# Fitting a minibinder to a Capitella teleta globin

A surface that mixes charged, polar and oily side chains poses a chemical problem: a binder must cover the oily parts without stranding the polar groups it takes out of water. The globin from Capitella teleta presents such a mixture, mostly on helices, and its partner here is a 92-residue minibinder. All structures and binding effects below come from computer models, and none is measured.

Target sequence: MGLTTAQRAAIQNNWATVNSNMQEFADSLFMRYLSANPGDIQFFPKFASAGVGAQLRSNEAFQEQTLTVFKFLGEIVAKLNDLEAAGKMLNERVVTHKPRGITMAQFERLLDLLPRFLQENAGANGPCADAWRVAIANLMPFMRDAFAK

Starting binder: EELSAEELFRRAEALWFRFSRRLRKLAGSANSEIGPRAQRLRRRIRRFLENAFDFLSEARSNGSDPRFNAREEALLRENRELRREYREIVRR

Each trial mutates the binder and is compared with the parent, the best design so far.

## Trial 1: Phe17Tyr + Phe53Val + Asp54Met

On the binder's first helix, Phe17 lies against target Glu24, Phe25, Ser28, Phe117 and Asn121. On its second, Phe53 covers target Met31, Ser35, Val52, Gly53 and Ala54, and Asp54 hydrogen-bonds to the Ala54 backbone. What happens when all three change?

The variant comes out far behind in the prediction, with no reliable placement on the target. Disturbing both main packing sites may be too much, but no single mutation can be blamed.

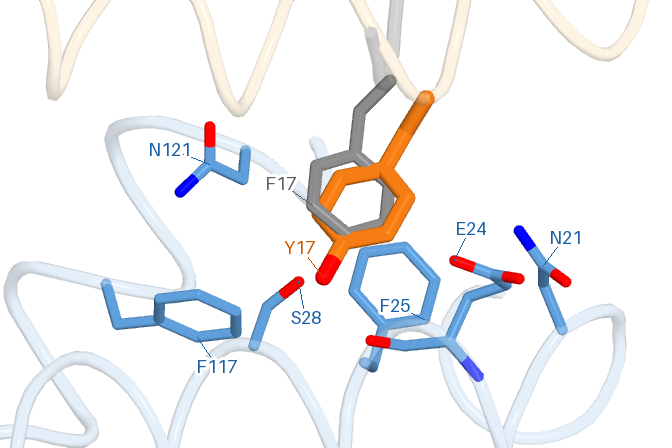
Phe17Tyr laid onto the parent's pose near target Phe25 and Phe117, with the old side chain gray, the new one orange and target residues blue. Here and below, any dashes link polar atoms that lie close in one sampled model; the text follows the consensus of the predictions, so the two can differ.

## Trial 2: Leu49Lys + Asp54Ala + Leu56Lys

Along the second helix, Leu49 grazes target Arg57, Asp54 bonds to the target backbone, and Leu56 rests on target Ser35. How do two lysines and an alanine compare?

They are predicted to diminish binding sharply, and the model finds no convincing pose. Added positive charge near target Arg57 and the loss of a hydrogen-bonding side chain are both plausible causes.

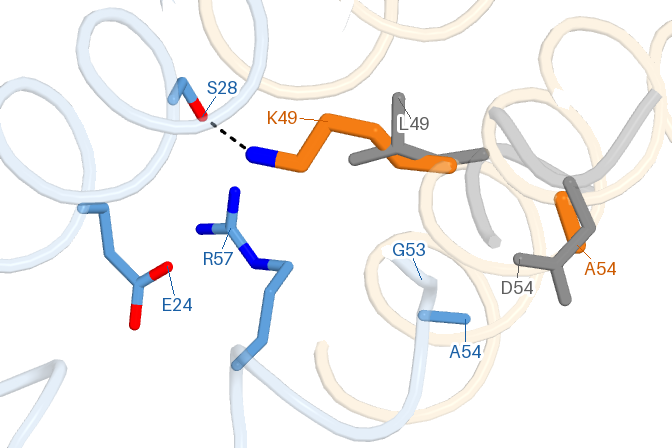
Leu49Lys and Asp54Ala with target Gly53, Ala54 and Arg57.

## Trial 3: Phe53Val + Leu56Gln + Arg60Tyr

Binder Phe53, Leu56 and Arg60 all meet target Ser35. Arg60 hydrogen-bonds to it, backbone included, and touches target Ala36. What does refitting this cluster do?

It is expected to reduce affinity. Val53 reaches only target Gly53 and Ala54, Gln56 stays on Ser35, and Tyr60 trades the hydrogen bonds for contact with Pro38. Thinner packing and lost bonds probably outweigh binder Phe9's new contact with target Met31.

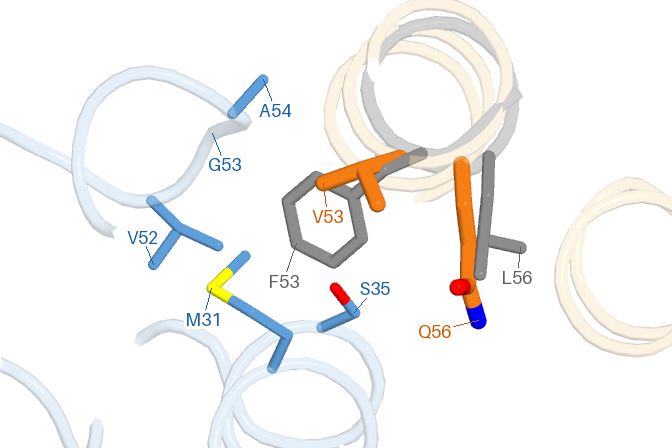
Phe53Val and Leu56Gln with target Met31, Ser35 and Val52 through Ala54.

## Trial 4: Glu13Ala + Arg46Gln + Phe53Leu

Binder Glu13 and Arg46 form salt bridges with target Arg32 and Glu24, respectively, while Phe53 covers the Met31 patch. What follows from removing both charges and the ring?

Predicted binding falls steeply, leaving no trustworthy pose. Neither alanine nor glutamine can make a salt bridge, a likely cost that cannot be separated from leucine's effect.

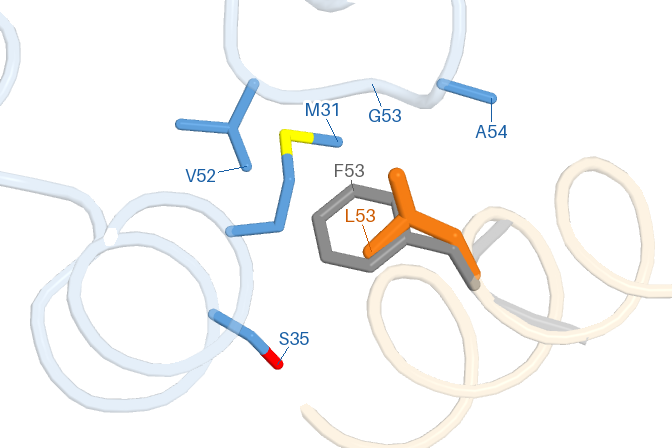
Phe53Leu laid onto the parent's pose beside target Met31, Ser35 and Val52.

## Trial 5: Phe17Tyr + Leu49Ile + Phe53Tyr

Binder Phe17 sits against target Phe25 and Phe117, Leu49 skims Arg57, and Phe53 lies on Met31 and Val52. How do close chemical relatives fare?

Together they land far behind the parent in the prediction, without a dependable pose. Tyr17 appears in both this trial and the first, suggesting that its hydroxyl fits poorly, though neither isolates it.

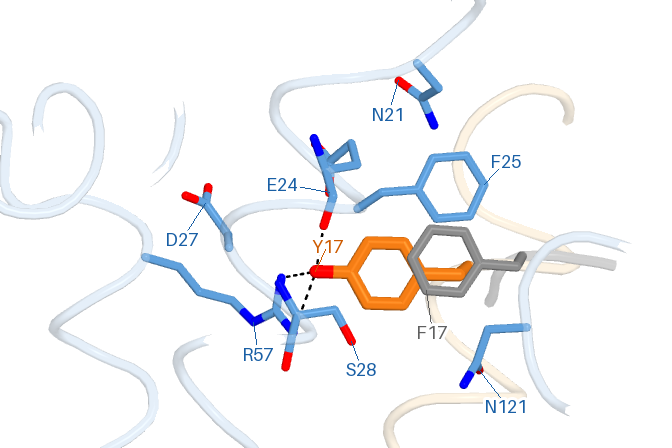
Phe17Tyr with target Glu24, Phe25, Ser28 and Asn121.

## Trial 6: Glu13Lys

Glu13, on the binder's first helix, pairs with target Arg32 but also sits near the negative target Glu120. Which neighbor matters more when its charge is reversed?

The reversal is expected to reduce affinity greatly, and no credible pose remains. Arg32 seems to dominate: lysine would replace a salt bridge with repulsion, which any attraction to Glu120 apparently cannot offset.

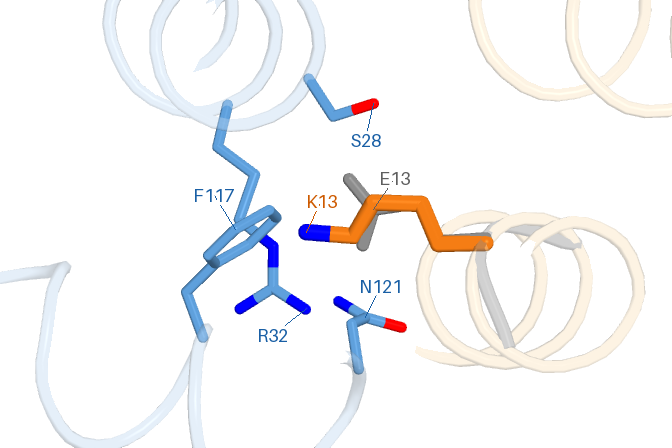
Glu13Lys laid onto the parent's pose near target Arg32, Phe117 and Asn121.

## Trial 7: Arg10Met

Binder Arg10 forms a salt bridge with target Glu120, leans on Arg32 and lies near the like-charged Arg116. What does a neutral chain do here?

Methionine comes out behind in the prediction. It lies against target Arg116 but loses the other contacts, so the salt bridge and Arg32 packing are probably worth more than the relief from repulsion.

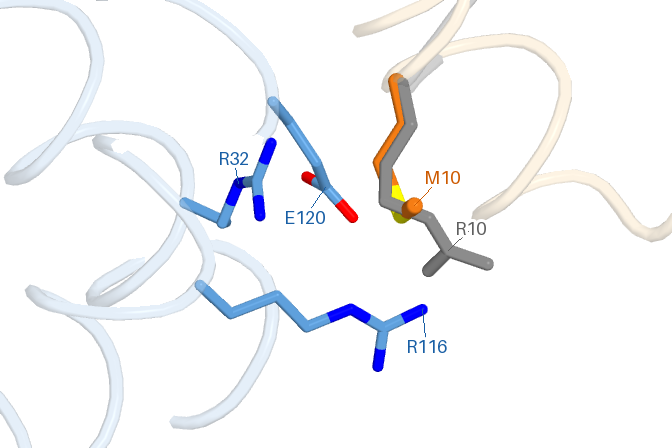
Arg10Met with target Arg32, Arg116 and Glu120.

## Trial 8: Arg46Lys + Glu50Lys + Phe53Leu

On the second helix, Arg46 pairs with target Glu24, Glu50 touches target Ala54, and Phe53 spans the Met31 patch. What is the effect of two lysines and a leucine?

The set is predicted to diminish binding severely, and its placement is uncertain. Lys50 may be unwelcome near target Arg57, and the missing ring, shared with trial 4, is another suspect.

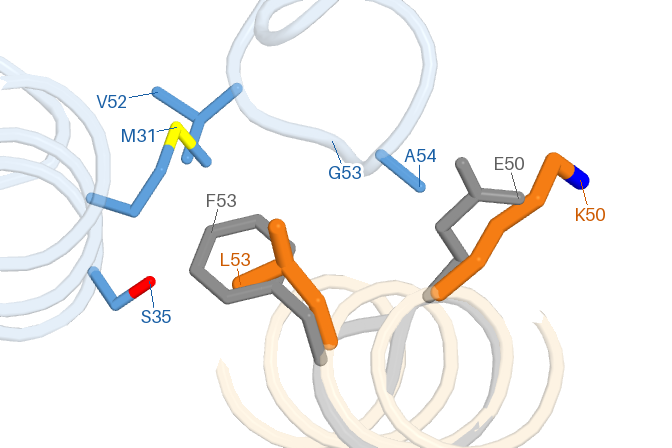
Phe53Leu and Glu50Lys with target Met31, Ser35 and Ala54.

## Trial 9: Phe53Tyr

Binder Phe53 contacts target Met31, Ser35 and the stretch from Val52 to Ala54. What does one added hydroxyl do on its own?

It is predicted to boost binding, and this variant becomes the parent. Tyr53 keeps the packing and hydrogen-bonds to the target's Met31 backbone, probably the source of the gain. Elsewhere, binder Glu13 gains a hydrogen bond to target Asn121, and Arg10 stops packing on target Arg32 while staying near its charge. Trial 5's setback therefore likely involves its other mutations.

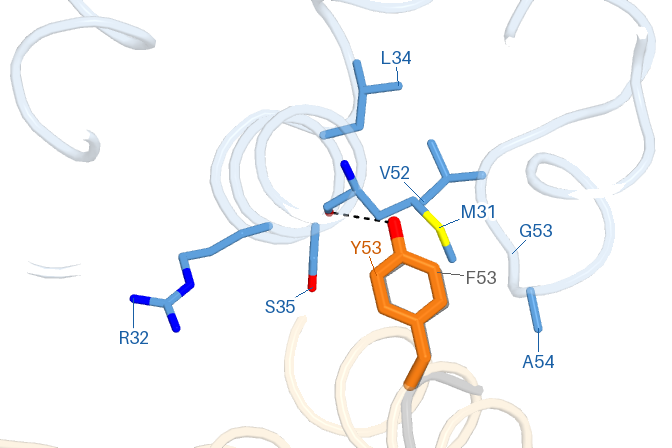
Phe53Tyr with target Met31, Ser35, Val52, Gly53 and Ala54.

## Trial 10: Phe9Gln + Glu13Thr + Phe17Val

On the first helix, Phe9 brushes target Arg32, Glu13 binds Arg32 and Asn121, and Phe17 covers Phe25 and Phe117. How do glutamine, threonine and valine compare?

A large drop in affinity is expected, with no well-defined pose. Threonine gives up the salt bridge, as every replacement of Glu13 does, and valine may be too short for its patch.

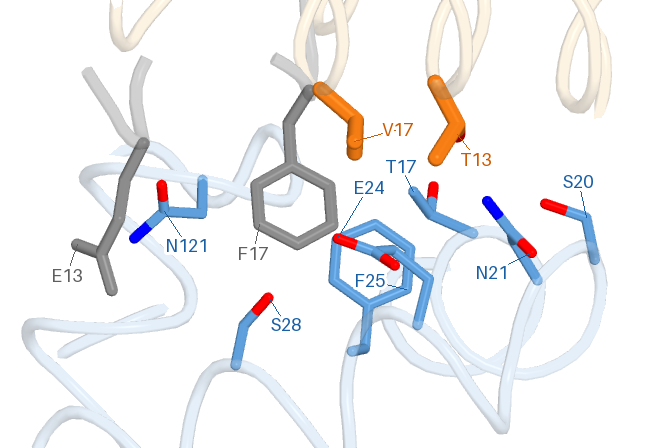
Phe17Val and Glu13Thr with target Glu24, Phe25, Ser28 and Asn121.

## Trial 11: Glu2Asp + Ala14Gly + Arg21Gln

Binder Glu2, in a loop, has no lasting target contact. On the first helix, Ala14 grazes target Asn121 and Arg21 grazes Ser20. What comes of shortening all three?

Predicted binding is about the same, so the parent stays. Gly14 still skims target Asn121, Gln21 skims Ser20 and Asn21, and binder Arg10 regains its packing on target Arg32. These light contacts seem to contribute little.

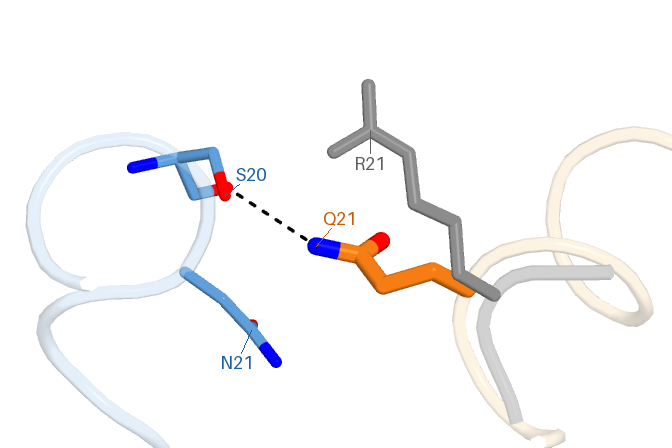
Arg21Gln with target Ser20 and Asn21.

## Trial 12: Phe17Leu + Glu50Asp + Ser64Pro

Binder Phe17 covers the Phe25 and Phe117 patch, Glu50 touches target Ala54, and Ser64 sits in a loop without steady target contact. What does this combination do?

It comes out ahead in the prediction, and all three mutations carry forward. Leu17 and Asp50 keep their predecessors' partners, and Pro64 gains none. Binder Arg21 now hydrogen-bonds to the target's Ser20 backbone, while Arg46 exchanges its Glu24 salt bridge for packing on target Arg57 and a hydrogen bond to Ser58. Leucine may let the helices settle differently, or proline may stiffen the loop, but the credit cannot be divided.

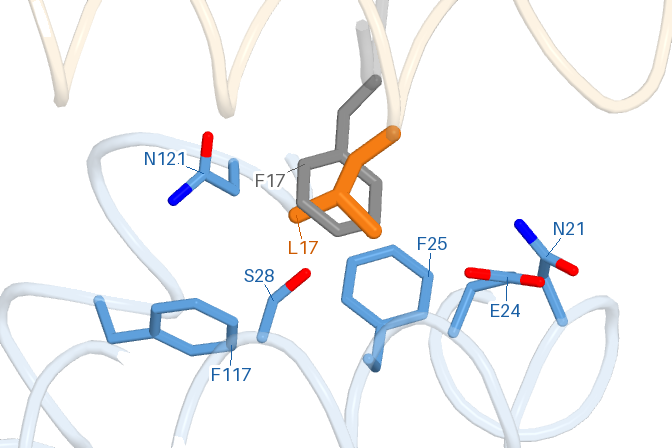
Phe17Leu with target Glu24, Phe25, Ser28, Phe117 and Asn121.

## Trial 13: Arg18Asn

Arg18, on the binder's first helix, makes no consistent target contact. Does a short neutral amide alter anything?

The prediction is essentially level, and the parent is retained. Asn18 only brushes target Asn121, and binder Arg10 is no longer close to target Arg116. The position appears peripheral.

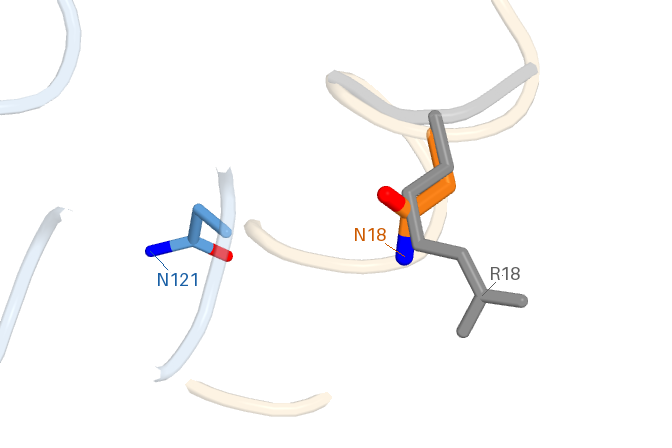
Arg18Asn beside target Asn121.

## Trial 14: Phe9Tyr + Arg18Asn + Ser57Leu

In this parent, first-helix Phe9 and Arg18 lack steady partners, and second-helix Ser57 just reaches target Ser35. What happens when they change together?

The trio is expected to enhance affinity and becomes the parent. Tyr9 hydrogen-bonds to target Arg57, Leu57 settles on target Ser35 and Val52, and Asn18 again grazes Asn121. Binder Glu13 adds packing on target Phe117 and Asn121. Since Asn18 alone makes little difference, the new hydroxyl, the larger nonpolar side chain or both probably explain the gain.

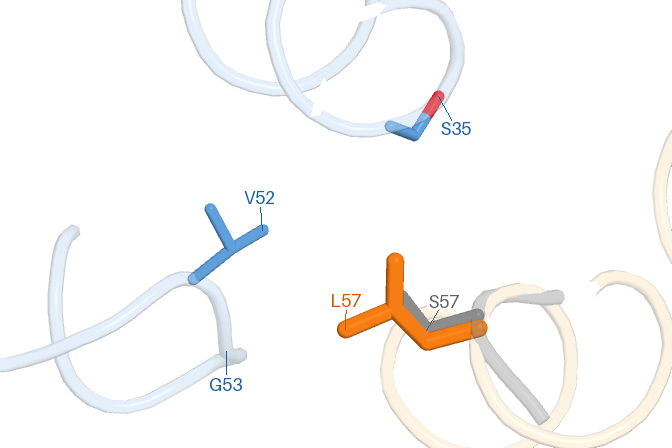
Ser57Leu with target Ser35, Val52 and Gly53.

## Trial 15: Asn31Asp

Binder Asn31 lies in a loop with no persistent target contact. What does a negative charge do there?

Expected affinity hardly moves, and the mutation is not kept. Asp31 also finds no steady partner, presumably being too distant to matter.

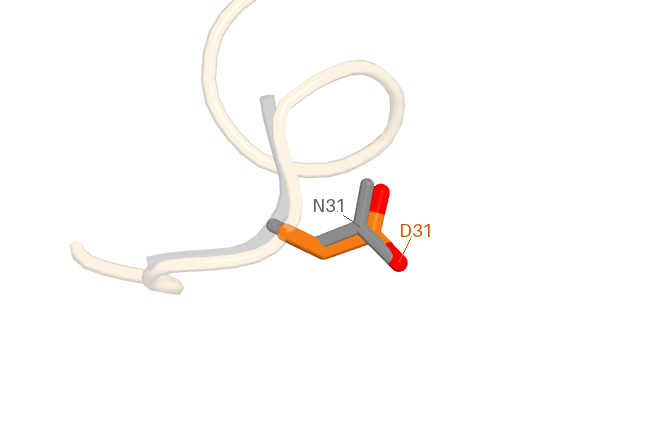
Asn31Asp, with no target residue near enough to draw.

## Trial 16: Arg21Ala + Gln39Lys + Asp54Asn

Binder Arg21 now hydrogen-bonds to target Ser20 and rests on Asn21. On the second helix, Gln39 has no regular partner, and Asp54 touches target Ala54 and bonds to its backbone. How does changing all three play out?

The variant ties with the parent in the prediction and is set aside. Ala21 loses its contacts, Lys39 makes none, and Asn54 keeps the backbone bond but not the packing. Unless effects cancel, Arg21's bonds and Asp54's charge seem dispensable.

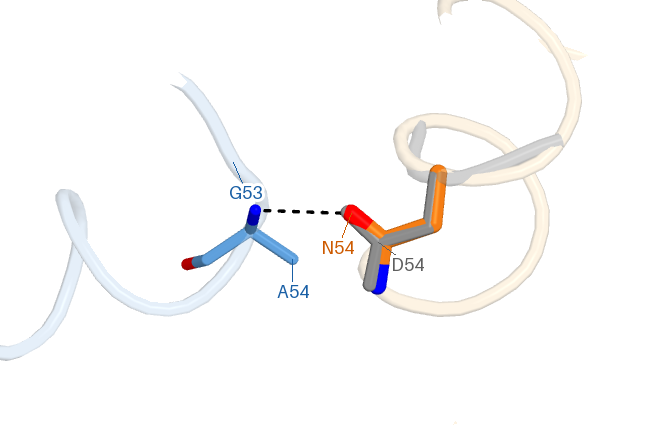
Asp54Asn with target Gly53 and Ala54.

## The resulting design

The best design is that of trial 14, carrying Phe9Tyr + Phe17Leu + Arg18Asn + Glu50Asp + Phe53Tyr + Ser57Leu + Ser64Pro. It comes out far ahead of the start in the prediction, with a confidently modelled interface.

Final binder: EELSAEELYRRAEALWLNFSRRLRKLAGSANSEIGPRAQRLRRRIRRFLDNAYDFLLEARSNGPDPRFNAREEALLRENRELRREYREIVRR

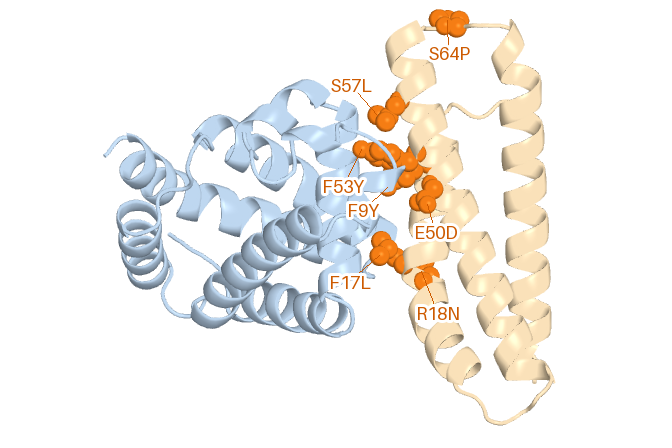
The final complex, with the target pale blue, the binder pale orange and side chains that differ from the start as orange spheres.

## What this globin wants from a binder

On the binder's first helix, the predictions favor glutamate at 13 facing target Arg32, and a sizable nonpolar side chain at 17, such as leucine, against target Phe25 and Phe117. Trp16, never varied, hydrogen-bonds to target Glu24, and Tyr9 offers a hydroxyl to target Arg57.

On the second helix, they favor tyrosine at 53, whose ring covers target Met31 and Val52 while it bonds to the backbone at Met31 and Ser35. The best design surrounds it with leucine at 57 and hydrogen-bonding side chains at 54 and 60, though these are tested only in combinations.

The predictions disfavor lysine at 13 and methionine in place of Arg10, although Arg10 is not among the final contacts. With less certainty, they also disfavor tyrosine or valine at 17, leucine or valine at 53, and lysines along the second helix's contact face. The changes tried at binder positions 2, 14, 18, 21, 31 and 39 appear to matter little.